# Substitutions in a nanobody against an archaeal cyclophilin-like domain

The target was a cyclophilin TM1367-like domain-containing protein from a Thermoproteota archaeon, possibly just one domain of it: MLEGVGEYTIKMRTKSGTIKILLTRHLSPITVERLHKSVPLSGLTIKTKDLLYISVNLEGRLERPLRRLKKGQLAFSPANKSIIIALEDLDIDFPVTPLGEVIEGMEVLTSLGTGEKVVLFN

The starting binder was a 122-residue nanobody: QVQLVESGGGLVQAGGSLRLSCAASGSSFSFYFVGWYRQAPGKQRELVAVIASGGSTNYADSVEGRSTISSDNAKNTVYLQLSSLKPEDTAVYYCNAIQIDTGRPTGLLQYWGQGTQVTVSS

A model of the two together, with the target as the first chain:
């Protein structure tokens, strides 16, 4: 089906539960494909007030960059070598590559702290 | 400004142990976590261990069970104890510290040391 080519569902395993993420290829085709091909991918969390950073070993560049995120939106920051998830709607002072959004488990996401190991997988 | 200085590397026989130190100098600061990374020739830099400001620790699978990360806040120093060393542990070991901006998100402030060589002979 043509719709299956444009979107991927992946999961993130945490100590507090599993989160479902929708990756939307047309947001950033190169980076979304690279992420999807890189799972299973381990990361470490860094929790701030408004953003969750997941430090990952993922190569990527800015692609169709944004400086504003909506709650639950997933993006990649090349400068921080991190996948980021917005915990609130906000403007950010660095550009990011949009990847998709959290579709299940926002409550698990908000309960995470800093220094936790997480795994992105299919 | 913050400077990180690694020490404790050297040549060791397989099965031996080393304690690496990461000393922070400069102005007073708070880190979200401090980590050890390593890079073998021709390979990408990989995580070894991290310790978060709250004391939680995480280890790469390759060193779990034979490494311990700890901190001495009075000395602004983080230690990595490696035991049961293997030739595969041969690499330059880097200390990394991450400080997150308060207020508006401007990204992660990362500090890296210059590295200390660990060589494990068989």
């Amino acid at each position: 089906m043509l719709e299956g080519v444009g979107e991927y569902t992946i999961k993130m395993r945490t100590k507090s539960g599993t989160i479902k993420i929708l990756l939307t290829r047309h947001l950033s085709p190169i980076t979304v494909e690279r992420l999807h091909k890189s799972v299973p991918l381990s990361g470490l969390t860094i929790k701030t007030k408004d953003l969750l950073y997941i430090s990952v070993n993922l190569e990527g560049r800015l692609e169709r960059p944004l400086r504003r995120l909506k709650k639950g939106q997933l993006a990649f920051s090349p400068a921080n070598k991190s996948i980021i998830i917005a915990l609130e709607d906000l403007d950010i002072d660095f550009p990011v590559t949009p990847l998709g959004e959290v579709i299940e488990g926002m409550e698990v996401l908000t309960s995470l702290g800093t220094g936790e190991k997480v795994v992105l997988f299919n | 400004q913050v400077q990180l200085v690694e020490s404790g590397g050297g040549l060791v026989q397989a099965g031996g142990s080393l304690r690496l130190s990461c000393a922070a100098s400069g102005s007073s600061f708070s880190f979200y976590f401090v980590g050890w990374y390593r890079q073998a020739p021709g390979k990408q830099r990989e995580l070894v261990a991290v310790i978060a400001s709250g004391g939680s620790t995480n280890y790469a699978d390759s060193v779990e069970g034979r490494s311990t990360i700890s901190s001495d806040n009075a000395k602004n120093t983080v230690y990595l104890q490696l035991s049961s060393l293997k030739p595969e542990d041969t690499a330059v070991y880097y200390c990394n510290a991450i400080q997150i901006d308060t207020g508006r998100p401007t990204g992660l402030l990362q500090y890296w040391g210059q590295g200390t060589q660990v060589t494990v002979s068989s």

Residues are numbered sequentially along each chain, with no antibody scheme. All structures and outcomes here were predicted, and none was tested experimentally.

The site combined nonpolar strand residues of the target, including Leu44, Ile46, Leu51 and Tyr53, with loops carrying Asn80, Asp93 and Thr114. Initially, the binder's CDR3 reached from Ile46 to Asp93, CDR1 lay against Ile46 and Thr114, and CDR2 hydrogen-bonded to Gly115. Each round was compared with the reference, the best design up to that point.

## Round 1: F29I + R104S + Q110N

In the binder, Phe29 had no stable contact, Arg104 formed a salt bridge with target Asp93, and Gln110 grazed target Asn80. The variant was a poorer predicted binder and could not be placed reliably on the target. Serine cannot supply arginine's charge, which may have mattered, but the three substitutions were not separated.

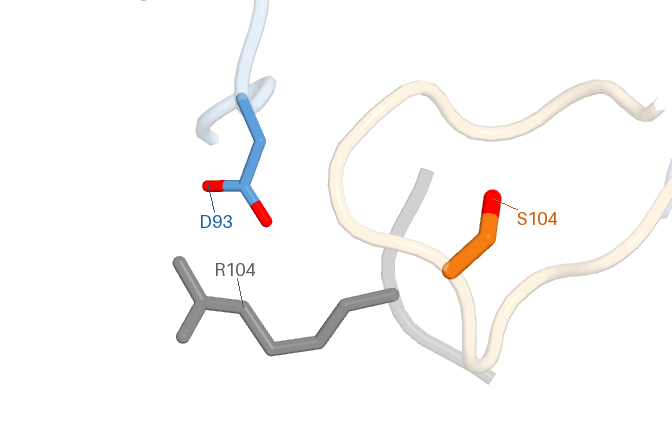
R104S near target Asp93, with the variant laid onto the earlier pose (old side chain gray, new orange, target residues blue). Each close-up shows one of several predicted models, with close polar atoms joined by dashes; the text counts only contacts that most of the models share.

## Round 2: S56Y

Ser56, in the binder's CDR2, only brushed target Thr114. Tyrosine here made a poorer predicted binder, with an uncertain position on the target. A large aromatic ring may have been hard to accommodate beside this loop.

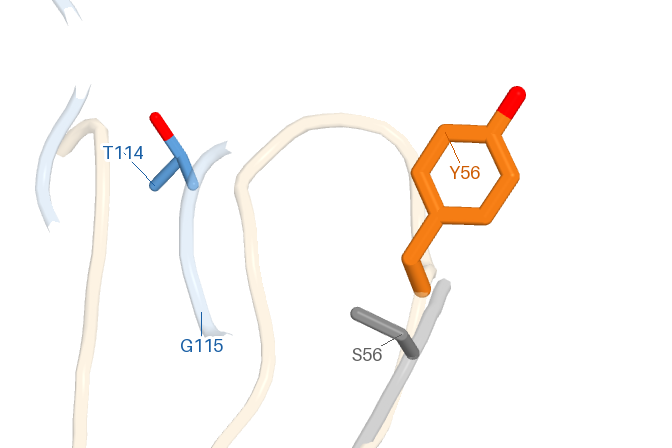
S56Y beside target Thr114 and Gly115.

## Round 3: S56A + R104K + L108K

Besides binder Ser56 and Arg104, near target Thr114 and Asp93 respectively, this round changed Leu108. That CDR3 leucine rested on target Ile46, Tyr53 and Asn80, and its backbone hydrogen-bonded to Asn80. The result was a much poorer predicted binder with no dependable arrangement. Putting lysine's charge into a largely nonpolar patch was a plausible cause, though untested alone.

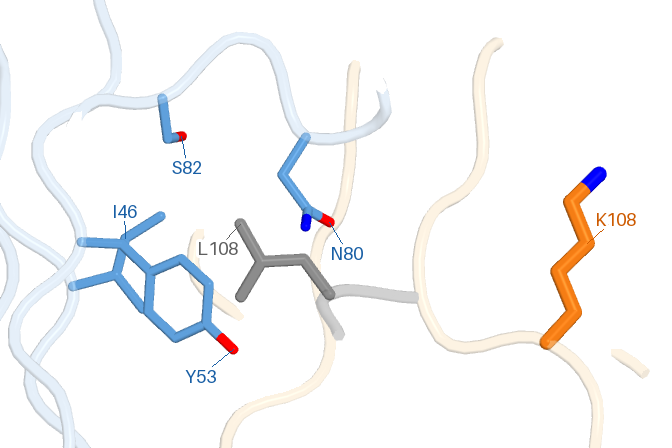
L108K among target Ile46, Tyr53 and Asn80, with the variant laid onto the earlier pose.

## Round 4: I98F

The binder's Ile98, in CDR3, lay against target Ile46. Phenylalanine gave a poorer predicted binder whose placement was unresolved. Both side chains are hydrophobic, so shape was the likelier problem: a rigid ring may not have fitted where a branched chain did.

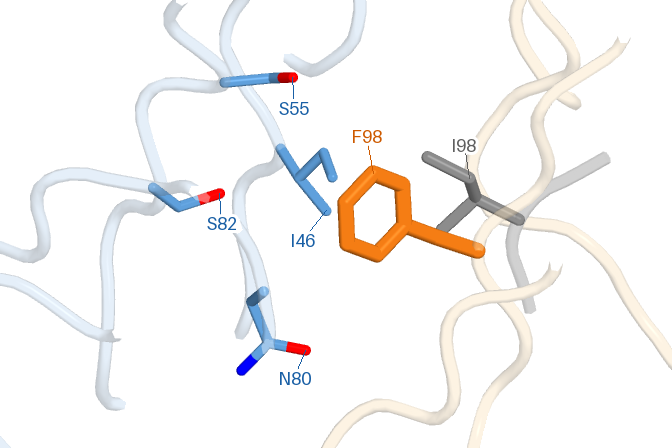
I98F with target Ile46, Ser55 and Asn80.

## Round 5: N58W + I100V

Binder Asn58, in CDR2, hydrogen-bonded to the backbone of target Gly115, while Ile100 in CDR3 had no consistent partner. The pair produced a better predicted binder, which became the reference.

The nanobody shifted. Trp58 covered target Gly43 and Leu44 and hydrogen-bonded to Ser42, while Val100 met Thr48. The backbone of binder Pro105 gained bonds to target Thr48 and Asp50, and binder Leu47 replaced Gln44 in bonding to target Asn57. Tryptophan offers a broad face and a hydrogen-bond donor, which plausibly suited this strand, although the round did not isolate it.

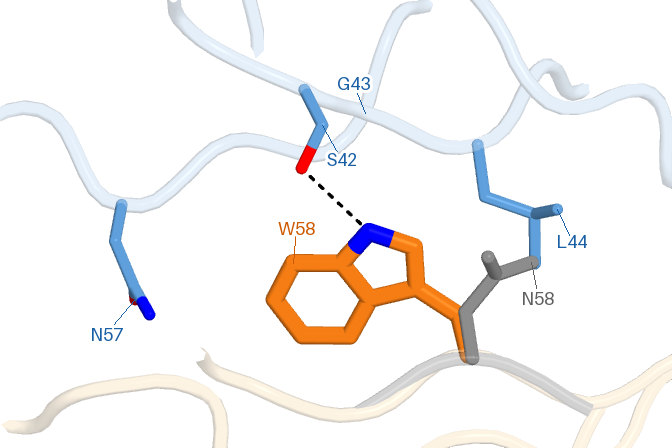
N58W with target Ser42, Gly43 and Leu44, the old binder laid onto the new pose.

## Round 6: T106I

In the binder's CDR3, Thr106 touched target Leu51 and Ile92 and made a backbone hydrogen bond to Tyr53. With isoleucine, the design was a far poorer predicted binder and lacked a trustworthy pose. Nonpolar neighbors did not explain this; perhaps the larger side chain did not fit the loop as it then lay.

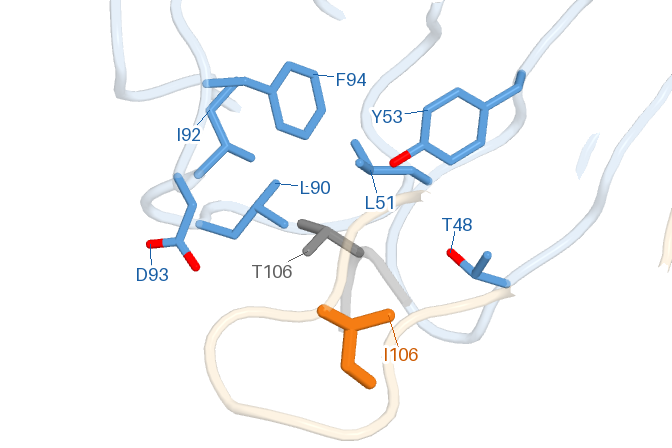
T106I among target Leu51, Tyr53 and Ile92.

## Round 7: S56G + T57G + T102L

Binder Ser56 skimmed target Gly115, the backbone of Thr57 bonded to target Lys117, and Thr102 had no lasting contact. A much poorer predicted binder resulted, and its position was unclear. Adjacent glycines may have loosened CDR2, but Leu102 could also have contributed.

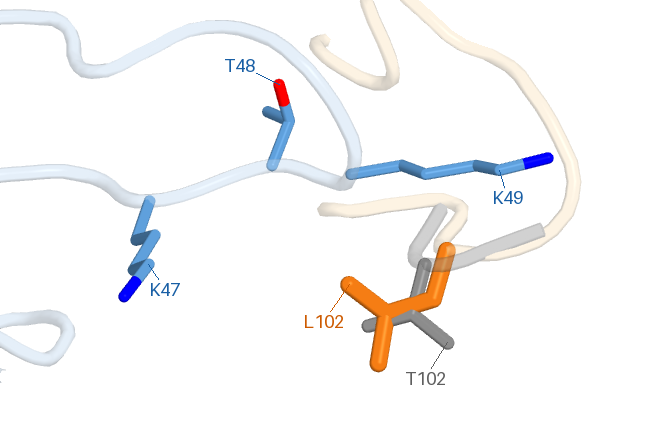
T102L near target Lys47, Thr48 and Lys49.

## Round 8: G107P

Gly107, in the binder's CDR3, made slight contact with target Thr48. The proline variant was a poorer predicted binder. Pro107 reached target Phe94, but the pose moved, costing binder Trp58 its bond to target Ser42 and binder Pro105 its bonds to Thr48 and Asp50. Proline's restricted backbone probably reshaped the loop at a cost the new contacts did not repay.

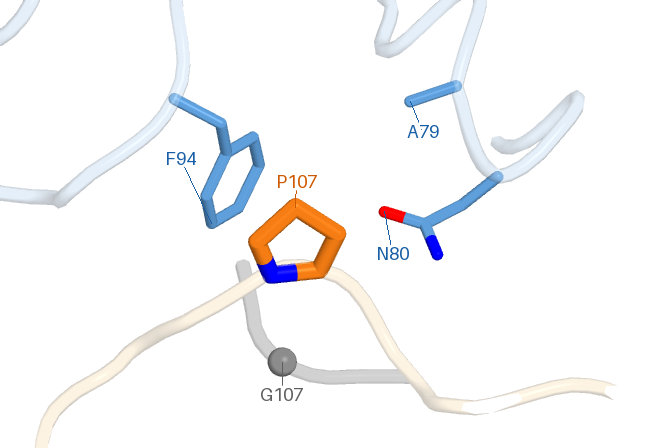
G107P near target Ala79, Asn80 and Phe94, the old binder laid onto the new pose.

## Round 9: T102D + R104I + G107L

All three positions lay in the binder's CDR3: Thr102 had no regular partner, Arg104 now only grazed target Asp93, and Gly107 brushed Thr48. This combination was a far poorer predicted binder, with no credible placement. Such sparse contacts explained little, though losing glycine's flexibility would be consistent with round 8.

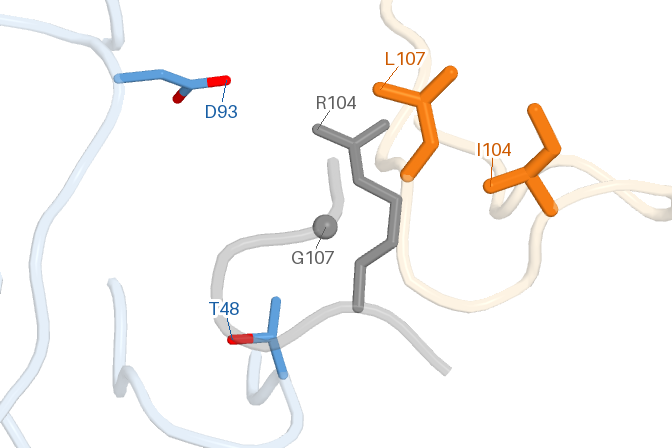
G107L + R104I with target Thr48 and Asp93, the variant laid onto the earlier pose.

## Round 10: A52I + T106I + L108F

Binder Ala52, in CDR2, lightly touched target Leu44 and Gly115. Thr106 sat against target Leu51 and Ile92, bonding to Tyr53, on which binder Leu108 also rested. Enlarging all three made a much poorer predicted binder, again without a reliable pose. T106I alone had done similar harm to this reference, so the other substitutions could not be judged.

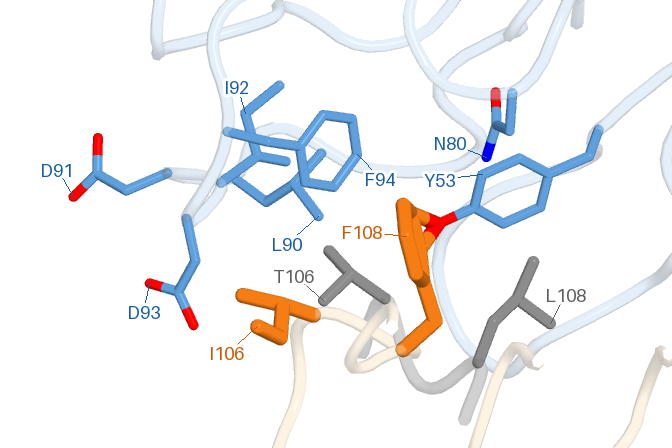
T106I + L108F with target Tyr53, Asn80, Ile92 and Phe94.

## Round 11: T57V + R104W + T106N

The binder's Thr57 bonded through its backbone to target Lys117, Arg104 skimmed Asp93, and Thr106 contacted Leu51, Ile92 and Tyr53. The variant was about equal as a predicted binder, so the reference stayed.

Val57 kept the backbone bond, which needs no particular side chain, and Trp104 leaned on target Asp93. Asn106 kept the Tyr53 bond and added bonds to target Thr48, Lys49 and Asp50, while binder Pro105 lost its own to Thr48 and Asp50. Gains and losses apparently cancelled.

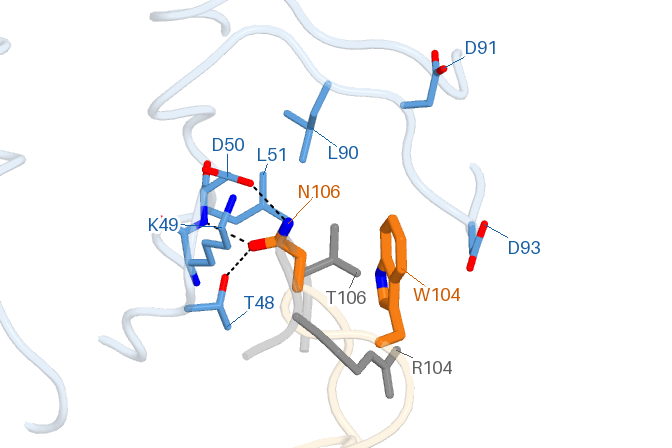
T106N + R104W with target Thr48, Lys49, Asp50 and Asp93.

## Round 12: Y32P + S56V + V100I

Binder Tyr32, in CDR1, had no persistent contact, Ser56 grazed target Gly115, and Val100 touched target Thr48. Together the substitutions yielded a better predicted binder and were carried forward.

Pro32 brushed target Thr114, Val56 met Lys117, and the restored Ile100 stayed on Thr48. Binder Phe33 traded target Thr114 for Ser55. Proline may have steadied CDR1, but no single substitution could be credited.

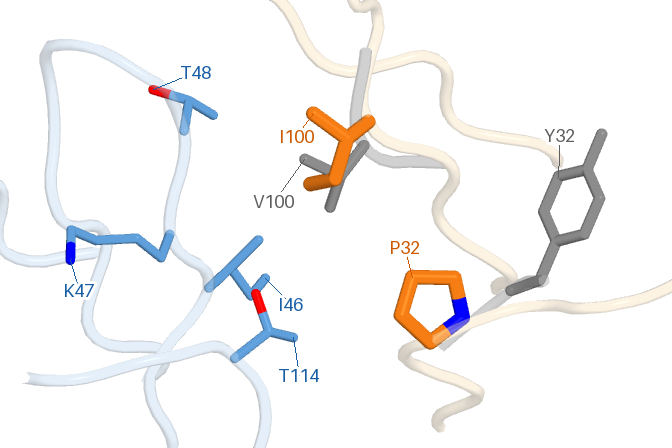
V100I + Y32P with target Ile46, Thr48 and Thr114.

## Round 13: F33L

Phe33, in the binder's CDR1, lay across target Leu44, Ile46 and Ser55. Leucine made the design a better predicted binder, and this became the reference. Leu33 kept Leu44 and Ile46 and touched Thr114 instead of Ser55. The smaller, more flexible side chain probably fitted this aliphatic surface more comfortably than a ring.

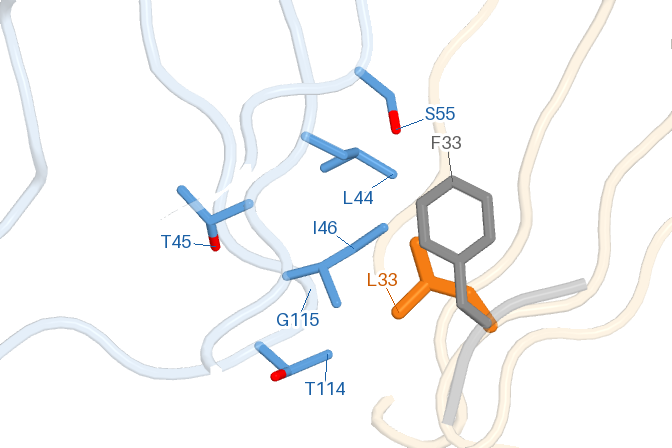
F33L with target Leu44, Ile46, Ser55 and Thr114.

## Round 14: V56S + T106I + Q110L

Binder Val56 lightly touched target Leu44, Gly115 and Lys117. Thr106 contacted target Leu51, Ile92 and Phe94 and kept its backbone bond to Tyr53, while Gln110 hydrogen-bonded to target Asn80. The variant was a far better predicted binder and replaced the reference.

The pose changed. Ser56 bonded to the backbone of target Gly115, and Leu110 settled against Ala79 and Asn80. Ile106 lay against target Asp50 and Ile92, pairing backbone to backbone with Asp91 and Asp93. Binder Leu33 gained target Tyr53, and framework Tyr37 bonded to target Asn80, while binder Pro105 left Thr48 and Asp50.

T106I had been harmful in round 6. Its value therefore seemed to depend on the surrounding sequence and pose, and the gain could be assigned only to the combination.

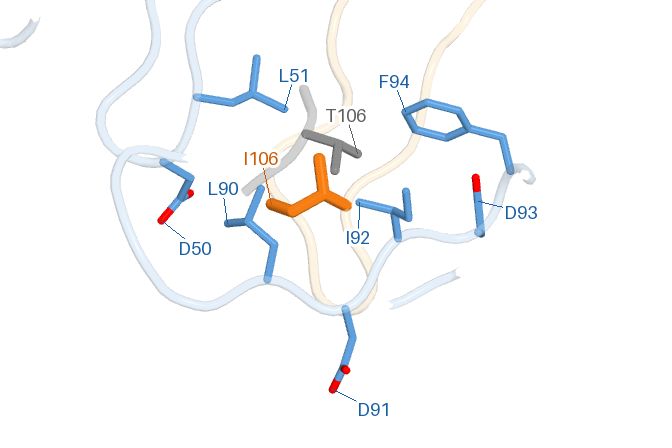
T106I with target Asp50, Asp91, Ile92 and Asp93.

## Round 15: W58N

The binder's Trp58 covered target Ser42, Gly43 and Leu44, bonding to both the side chain and backbone of Ser42. Reverting it left a far poorer predicted binder.

Asn58 returned to the backbone of target Gly115 and touched Lys117. The nanobody shifted, and binder Pro32 and Leu33 lost target Ile46, with Leu33 also leaving Tyr53. This substitution isolated the tryptophan and suggested that it anchored the pose for CDR1 as well.

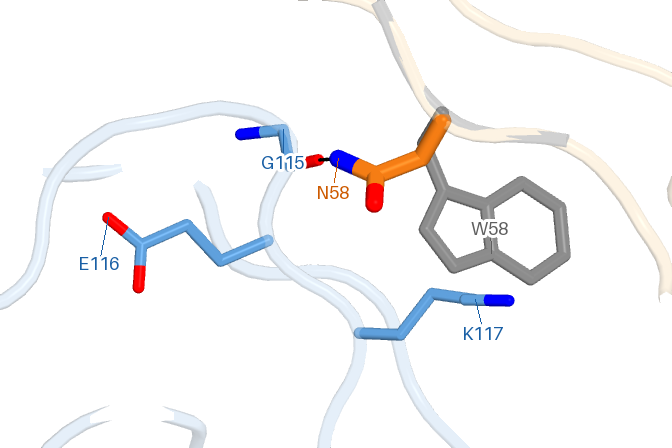
W58N near target Gly115, Glu116 and Lys117, the old binder laid onto the new pose.

## Round 16: S56T

Binder Ser56 hydrogen-bonded to the backbone of target Gly115. Threonine gave neither a better nor a poorer predicted binder, and serine was retained. Thr56 preserved the bond, and binder Ala52 gained contact with Gly115. There was apparently room for an extra methyl group.

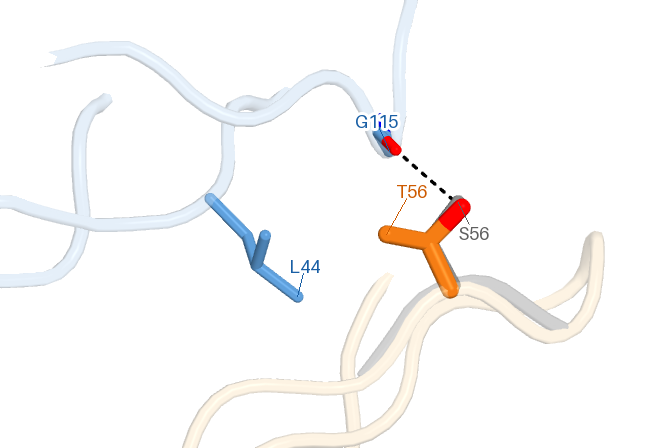
S56T beside target Leu44 and Gly115.

## The final design

The best design came from round 14 and carried Y32P + F33L + N58W + T106I + Q110L relative to the start. It was a far better predicted binder than the starting nanobody, with a confidently modelled interface.

Its sequence was: QVQLVESGGGLVQAGGSLRLSCAASGSSFSFPLVGWYRQAPGKQRELVAVIASGGSTWYADSVEGRSTISSDNAKNTVYLQLSSLKPEDTAVYYCNAIQIDTGRPIGLLLYWGQGTQVTVSS

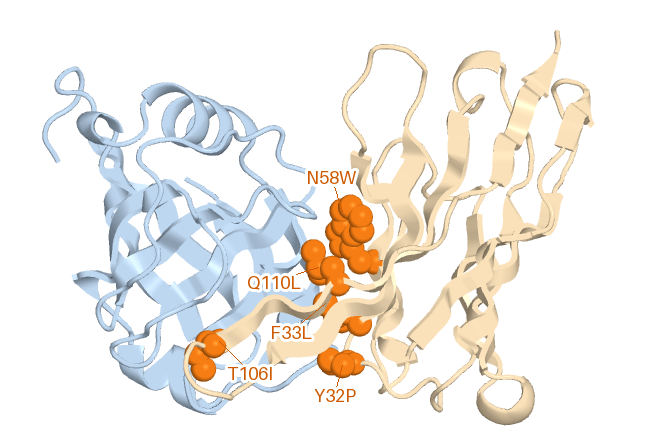
The whole final complex, with the target pale blue, the binder pale orange and side chains that differ from the start as orange spheres.

## What the predictions favored

The clearest preference was for tryptophan at binder position 58, covering target Ser42 to Leu44 and bonding to Ser42. Over target Leu44, Ile46 and Tyr53, the predictions favored aliphatic side chains: Leu33 and Ile98 each outperformed phenylalanine, and Ile100 and Leu108 completed the patch. At binder position 56, serine or threonine served equally beside target Gly115.

In the final pose, binder Ile106 paired its backbone with target Asp91 and Asp93, and Arg104 formed a salt bridge with Asp50. Target Asn80 was enclosed by the binder's polar Tyr37 and Asn96 and nonpolar Leu110 and Trp112. Ile106, Leu110 and Pro32 were supported only in combinations.

The predictions argued against asparagine at 58, tyrosine at 56, phenylalanine at 98 and proline at 107, and less directly against lysine at 108 or paired glycines in CDR2. They also cautioned against carrying a verdict from one sequence to another, since Ile106 harmed an earlier reference yet belonged to the best design.